Engineer: How does a binder cover an oily patch of helix when charged side chains line its edges? That is the problem posed by this SCP2 domain-containing protein from Bacillaceae.

The target sequence is: MVIENLEMFLLKAKSKSHVMEIMPYYSLRCCLVSQGERSFFSLSKNNLQVEQGATVADVVIEGSADDIMELLNGTKMRDVKGLAFKGSFRHFLLMDSLFTLVNRSERKEVS

The starting minibinder, 93 residues long, is: GLTDKEIEENVEFLMGLARRVLRVGKDLIKETHPNASDGAKVAALRADRDVIKKDFRQAAKQFFSPDDAAALYKLFSRKVNAQFKRVVVLLLQ

Backbone model:
């Protein structure tokens, strides 16, 4: 389910200092939409959390359950072809960085 | 189109992100490949820089006219290149 995987994603993100470093200094309100089901969350330097009862978002990402799961597993938003994004240019790149950094290895291959 | 102020504001916001991503990349290279050659370390960080620039350019083209995207990218690319050079100094210490 999207909400359970979002909760796991946010918990993992909170545990990673390199992810927390890129979070905004203000509260960014976000929503994932799949098959009409809305999952709201907020991002800031201070906290990443699911927002029960929220109705407003600065960023909306909509797609099938499979597309949303692919995103939460670390695929760039641009590379998940079924996603629709609503939000600003700067927030698009912030969100893309978030989704790709949470699930990437902290160790980088050097060859 | 975008005003000069709007261009500067977007670029400065995203330079904040880019600086943090480059710092993370430097730290990861130093932690995981401390014995790689200087050339290999620089190449790995350059790849991070190039991804940052590519992602910015592609997104700018999605959100803005060709002229606005070019103006955004011109300023961002210059600043990211300068930041990359500063981080290379730290990487090789």
């Amino acid at each position: 389910m999207v909400i359970e995987n979002l909760e796991m994603f946010l918990l993992k993100a909170k545990s990673k200092s390199h992810v927390m470093e890129i979070m905004p200094y203000y509260s960014l309100r976000c929503c994932l939409v799949s098959q009409g089901e809305r999952s709201f969350f907020s991002l800031s330097k201070n906290n990443l959390q699911v927002e029960q009862g929220a109705t407003v978002a600065d960023v909306v990402i909509e797609g099938s359950a499979d597309d949303i799961m692919e995103l939460l597993n670390g695929t760039k938003m641009r590379d998940v072809k079924g996603l629709a994004f609503k939000g600003s240019f700067r927030h698009f790149l912030l969100m893309d960085s978030l989704f790709t950094l949470v699930n990437r290895s902290e160790r980088k291959e050097v060859s | 189109g975008l005003t000069d102020k709007e261009i500067e504001e977007n670029v400065e916001f995203l330079m904040g992100l880019a600086r943090r991503v480059l710092r993370v990349g430097k730290d990861l290279i130093k932690e995981t490949h401390p014995n790689a050659s200087d050339g290999a370390k620089v190449a790995a960080l350059r790849a991070d820089r190039d991804v940052i620039k590519k992602d910015f350019r592609q997104a700018a083209k999605q959100f803005f006219s060709p002229d606005d995207a070019a103006a955004l990218y011109k300023l961002f690319s210059r600043k990211v290149n300068a930041q990359f050079k500063r981080v290379v100094v730290l990487l090789l210490q």

Analyst: Mainly with two helices, which must suit both kinds of chemistry. Every structure and outcome here comes from computer prediction, with no laboratory measurement behind it. Each candidate is compared with the parent, the best design so far.

Engineer: What does K54E do in the binder's second helix?

Analyst: The modelled interface improves, and this becomes the parent. Lys54 has no steady partner, whereas Glu54 grazes the target's Arg78. An acid probably suits that positive neighbourhood better, although the binder's Asp55 loses a backbone hydrogen bond to the same arginine.

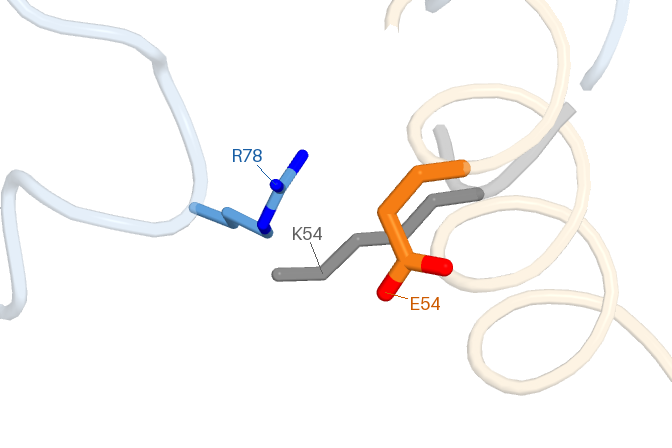
K54E beside target Arg78, with the old side chain gray, the new one orange and target residues blue. Dashes in these pictures mark polar contacts in a single prediction; only those that persist from model to model count as bonds in the text.

Engineer: And T32N in the first helix, together with D48S in the second?

Analyst: Predicted binding is about the same, so the parent stays. The binder gives up Thr32's packing against target Arg107 and Asp48's salt bridges to target Arg104 and Lys108. Neither replacement finds a lasting partner, suggesting that these peripheral contacts contribute little.

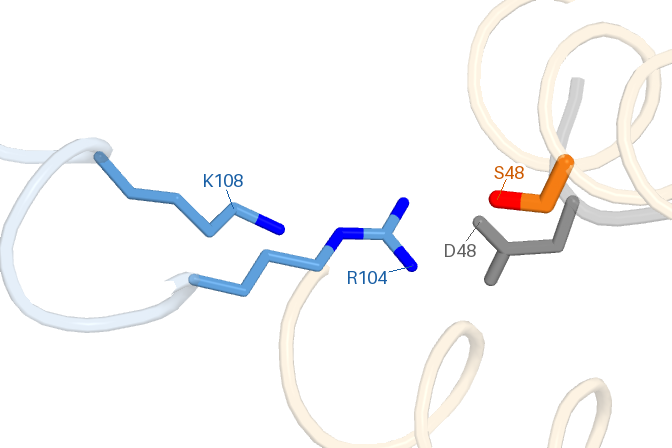
D48S with target Arg104 and Lys108.

Engineer: Suppose T32N comes with V21H instead, both in the first helix.

Analyst: That pair is predicted to strengthen binding, and both mutations carry forward. Val21 only brushes target Ile22, while His21 hydrogen-bonds to target Ser97 and rests against it and Leu101. Asn32 trades the packing on target Arg107 for a glancing contact with Lys108. Histidine's polar ring is a plausible source of the gain, but no candidate isolates it.

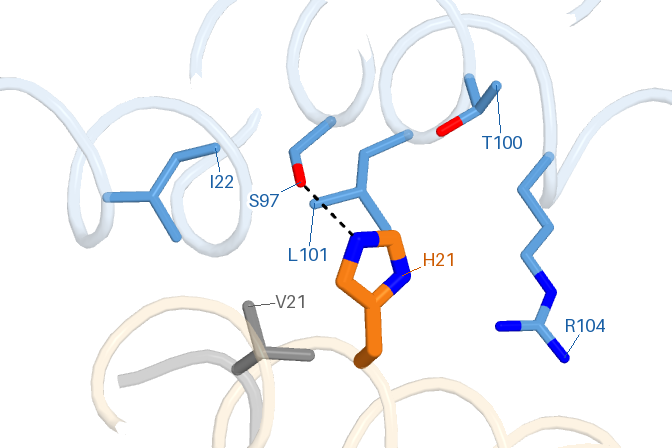
V21H among target Ile22, Ser97, Thr100, Leu101 and Arg104.

Engineer: What about L17V, one turn back along that helix?

Analyst: The modelled interface holds level, and the parent is kept. Leu17 reaches target Ile22, Leu93 and Leu94, whereas valine reaches only Ile22. The binder's Phe13 and Phe56 pick up contacts with target Tyr26 and Leu93, respectively, which may compensate.

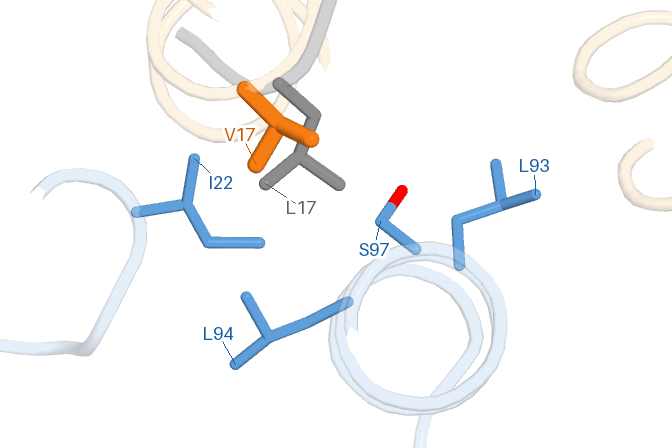
L17V with target Ile22, Leu93, Leu94 and Ser97.

Engineer: How does L14W fare, also in the first helix?

Analyst: The modelled interface deteriorates sharply. Leu14 fits against target Phe89, Arg90 and Leu93, and tryptophan keeps only Leu93. The binder's Phe13 and Ala59 also lose hydrophobic contacts, so the bulky ring probably disturbs the surrounding fit, despite a new salt bridge elsewhere.

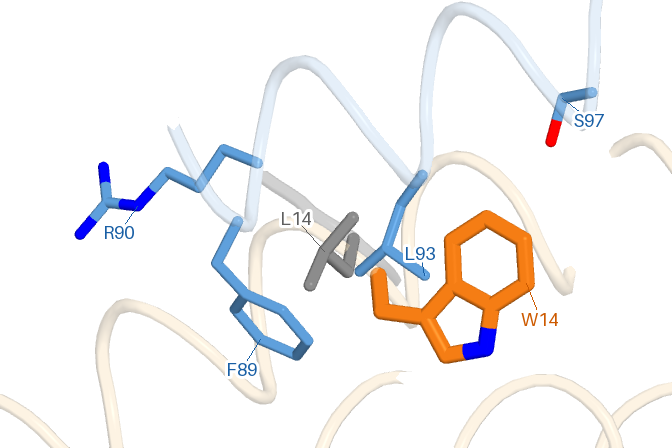
L14W with target Phe89, Arg90, Leu93 and Ser97.

Engineer: And D55W, in the second helix?

Analyst: It is predicted to weaken binding greatly. Asp55 forms salt bridges with target Lys76 and Arg78. Tryptophan lies against target Arg78, Leu93 and Asp96, and even hydrogen-bonds to Asp96, whose charge is unfavourable for the original aspartate. Those gains apparently cannot replace the two charge pairs.

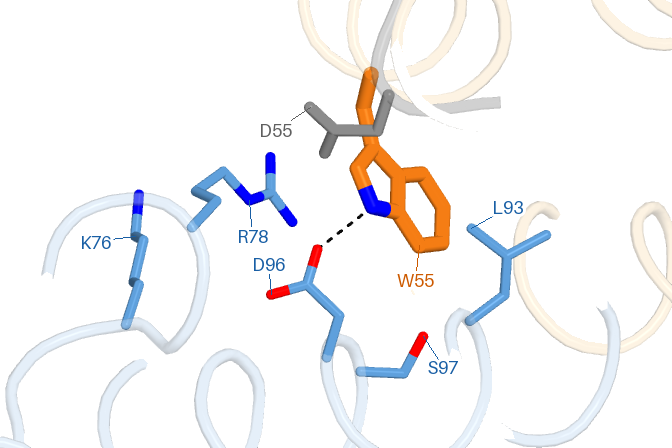
D55W among target Lys76, Arg78, Leu93 and Asp96.

Engineer: What happens with Q62M, further along that helix?

Analyst: Predicted binding hardly moves, so glutamine stays. Gln62 skims target Phe92, and methionine settles against the ring more fully. The chemistry is compatible, but the added contact brings no evident benefit.

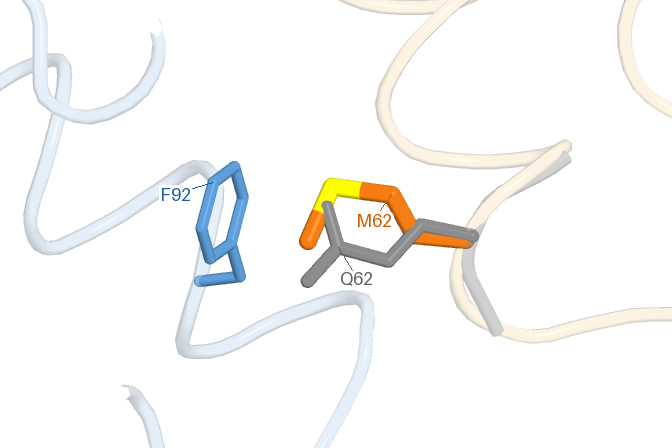
Q62M beside target Phe92.

Engineer: And next door, F63V?

Analyst: The modelled interface deteriorates severely. Phe63, at the end of the second helix, nestles among target Phe85, Ser88, Phe89 and Phe92. With valine, the binder cannot be placed reliably. A small branched side chain presumably leaves this aromatic cluster unfilled.

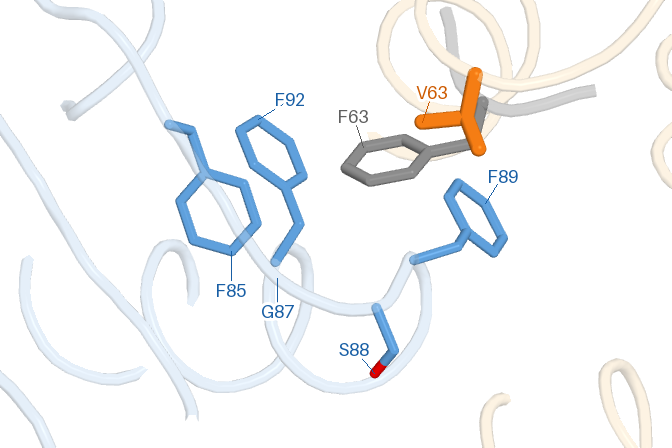
F63V with target Phe85, Ser88, Phe89 and Phe92.

Engineer: What does F56W do on the same helix?

Analyst: It leaves predicted binding essentially unchanged and is not adopted. The ring's contact shifts from target Phe89 to Leu93, while the first helix loses some packing. There seems to be room for a larger aromatic, with no net reward.

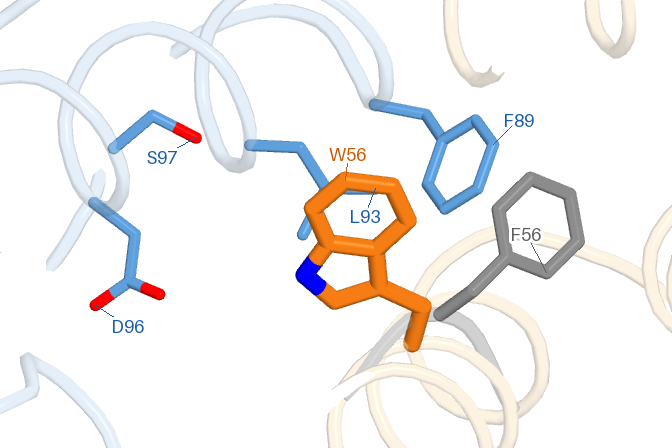
F56W with target Phe89, Leu93, Asp96 and Ser97.

Engineer: Back in the first helix, what about L17A?

Analyst: The modelled interface is on a par with the parent's, so leucine remains. Like valine, alanine keeps target Ile22 and lets go of Leu93 and Leu94, while the binder's Phe13 and Phe56 again gain contacts. Side-chain length appears to matter little over this range.

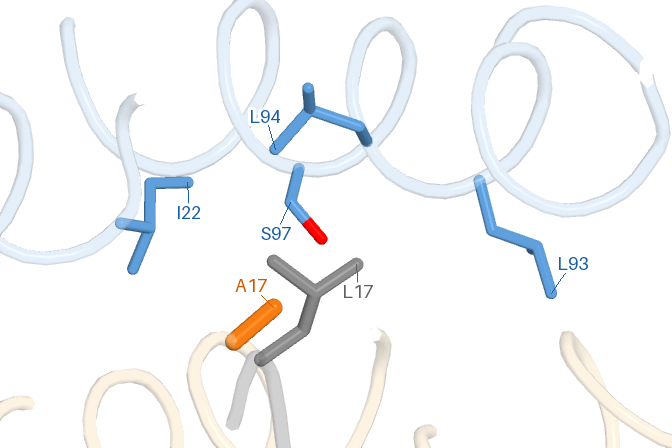
L17A with target Ile22, Leu93, Leu94 and Ser97.

Engineer: And Q62T, in the second helix?

Analyst: There is no real change in predicted binding, and the parent stands. Threonine loses glutamine's faint contact with target Phe92. Since methionine is neutral too, this position probably bears little load.

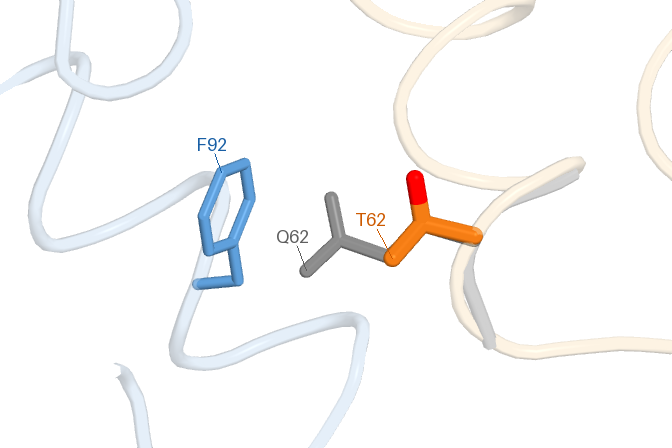
Q62T beside target Phe92.

Engineer: How about H21Y with F63I, one in each helix?

Analyst: Together they are predicted to weaken binding drastically. In the parent, His21 engages target Ser97 and Leu101, and Phe63 fills the target's aromatic cluster. The candidate has no dependable bound arrangement, and this pair alone cannot show which mutation is responsible.

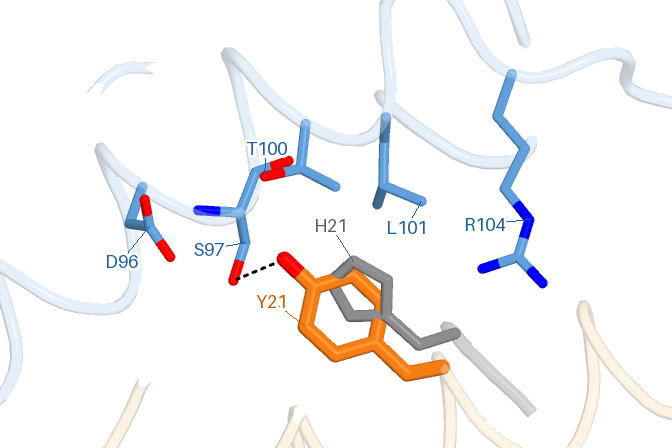
H21Y among target Asp96, Ser97, Thr100, Leu101 and Arg104.

Engineer: Then F63I by itself?

Analyst: Again the modelled interface deteriorates badly, leaving the binder's placement uncertain. This mutation is enough to account for the pair's result, so tyrosine's own effect remains unknown. Isoleucine and valine are both hydrophobic, which suggests that the target's phenylalanines need the size and flat shape of a ring.

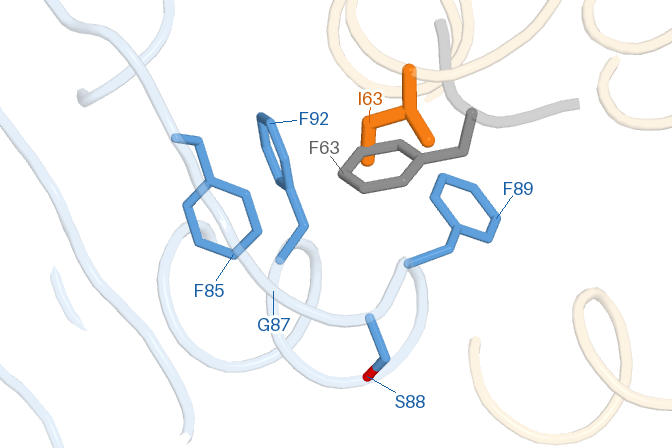
F63I with target Phe85, Ser88, Phe89 and Phe92.

Engineer: What does A44K do in the second helix?

Analyst: It is predicted to weaken binding by a wide margin. Ala44 has no consistent target contact, and the lysine candidate yields no trustworthy complex, so contacts do not explain this. A long positive side chain near target Arg104 might cause crowding or repulsion.

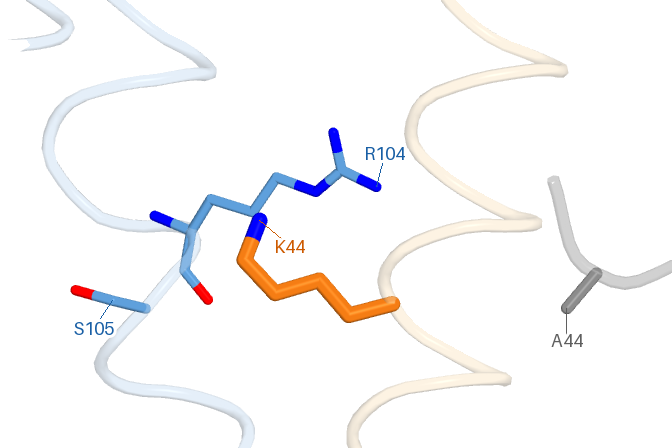
A44K laid onto the parent's pose, with target Arg104 and Ser105.

Engineer: And D55W combined with F64M, in the loop after that helix?

Analyst: The modelled interface deteriorates steeply. Met64 preserves the phenylalanine's contact with target Phe89, while Trp55 leans on target Arg78 and Thr100 without either salt bridge. D55W is very damaging alone, so it is the likely cause, and methionine does not rescue it.

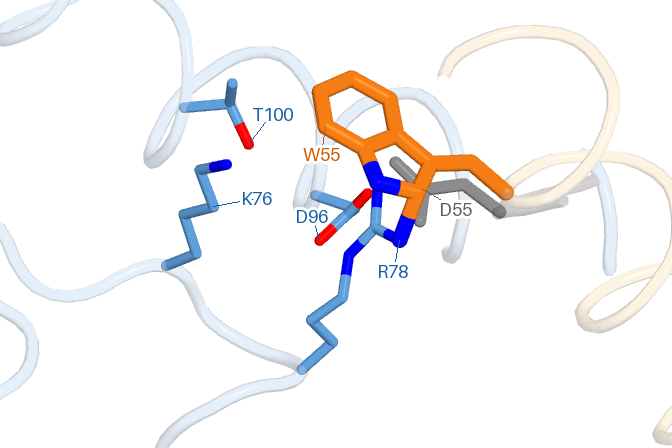
D55W among target Lys76, Arg78, Asp96 and Thr100.

Engineer: What about R20V, in the first helix?

Analyst: This is predicted to strengthen binding, and it becomes the parent. Valine retains arginine's packing against target His18, Glu21 and Ile22, though the salt bridge to Glu21 goes. The contacts alone do not explain the gain. Perhaps a compact side chain covers the same surface without the cost of immobilising a long, flexible one.

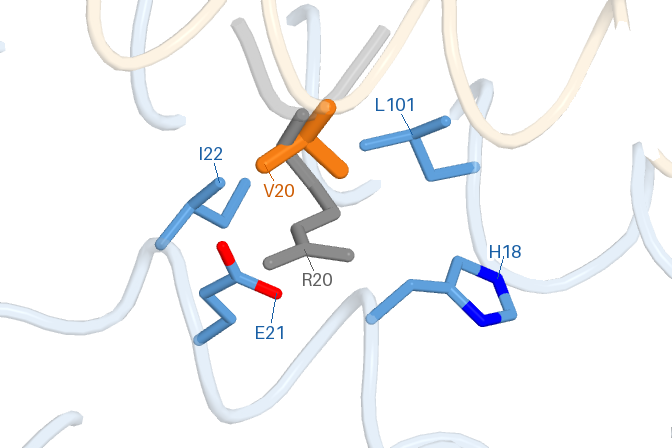
R20V with target His18, Glu21, Ile22 and Leu101.

Engineer: And D27S, two turns further on?

Analyst: The modelled interface is much the same, so the mutation is left behind. Neither aspartate nor serine holds a steady contact with the target.

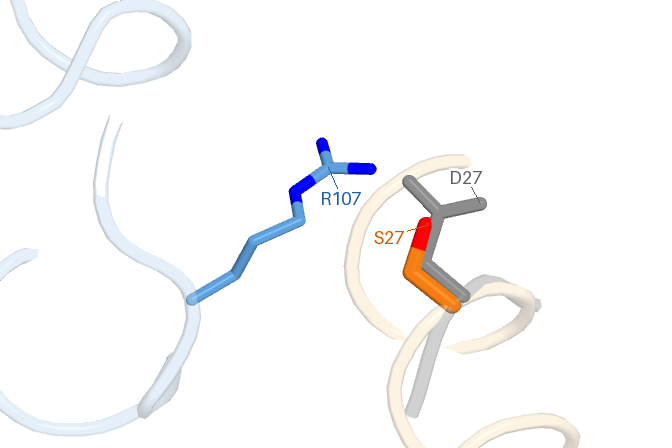
D27S with target Arg107.

Engineer: How does N10L fare, early in that helix?

Analyst: Predicted binding stays level, and asparagine is retained. Asn10 touches target Phe89 and hydrogen-bonds to Arg90, while leucine packs against both. Losing the hydrogen bond and gaining nonpolar contact looks like an even trade.

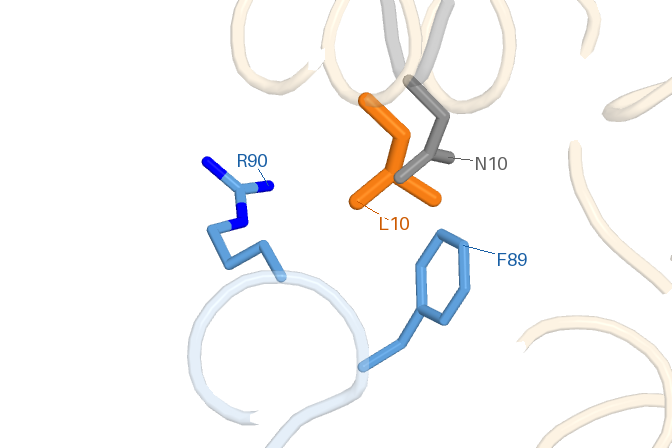
N10L with target Phe89 and Arg90.

Engineer: What about D27Q, in the same helix?

Analyst: It makes no appreciable difference to the modelled interface. Glutamine, like aspartate and serine, finds no stable partner, so the charge here seems unimportant.

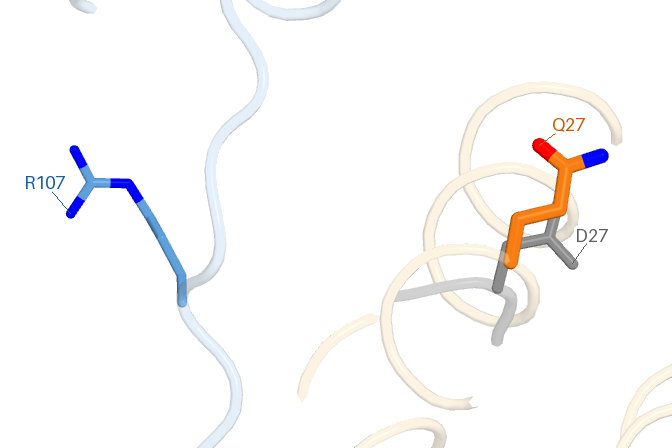
D27Q with target Arg107.

Engineer: Which design comes out best overall?

Analyst: The one carrying R20V, V21H, T32N and K54E. Its interface is confidently modelled, and its predicted binding is far stronger than the starting design's.

Its sequence is: GLTDKEIEENVEFLMGLARVHLRVGKDLIKENHPNASDGAKVAALRADRDVIKEDFRQAAKQFFSPDDAAALYKLFSRKVNAQFKRVVVLLLQ

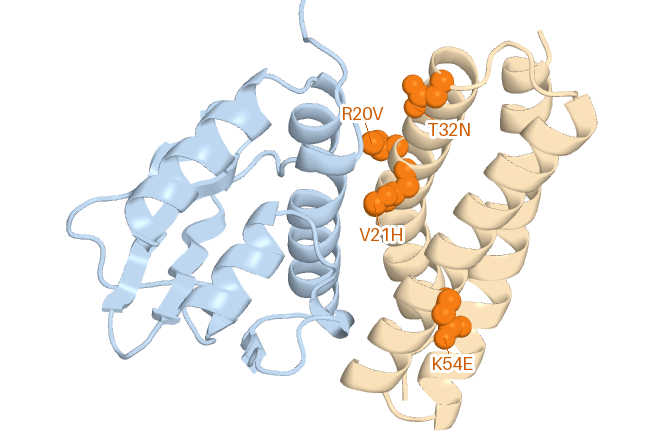
The whole final complex, with the target pale blue, the binder pale orange and side chains that differ from the start as orange spheres.

Engineer: So what does this target want from a binder?

Analyst: The predictions favor an aromatic ring at binder position 63, set among target Phe85, Phe89 and Phe92, and a leucine-sized side chain at 14, against target Phe89 and Leu93. Beside that core, they favor aspartate at binder position 55 to pair with target Lys76 and Arg78, with glutamate rather than lysine at 54. Along the first helix, they prefer compact valine at 20 and probably histidine at 21, hydrogen-bonded to target Ser97, though its benefit appears only alongside T32N.

Binder positions 10, 17, 27, 56 and 62 tolerate the replacements tried without a predicted gain. The changes to avoid are branched aliphatic side chains at 63, tryptophan at 14 or 55, and lysine at 44.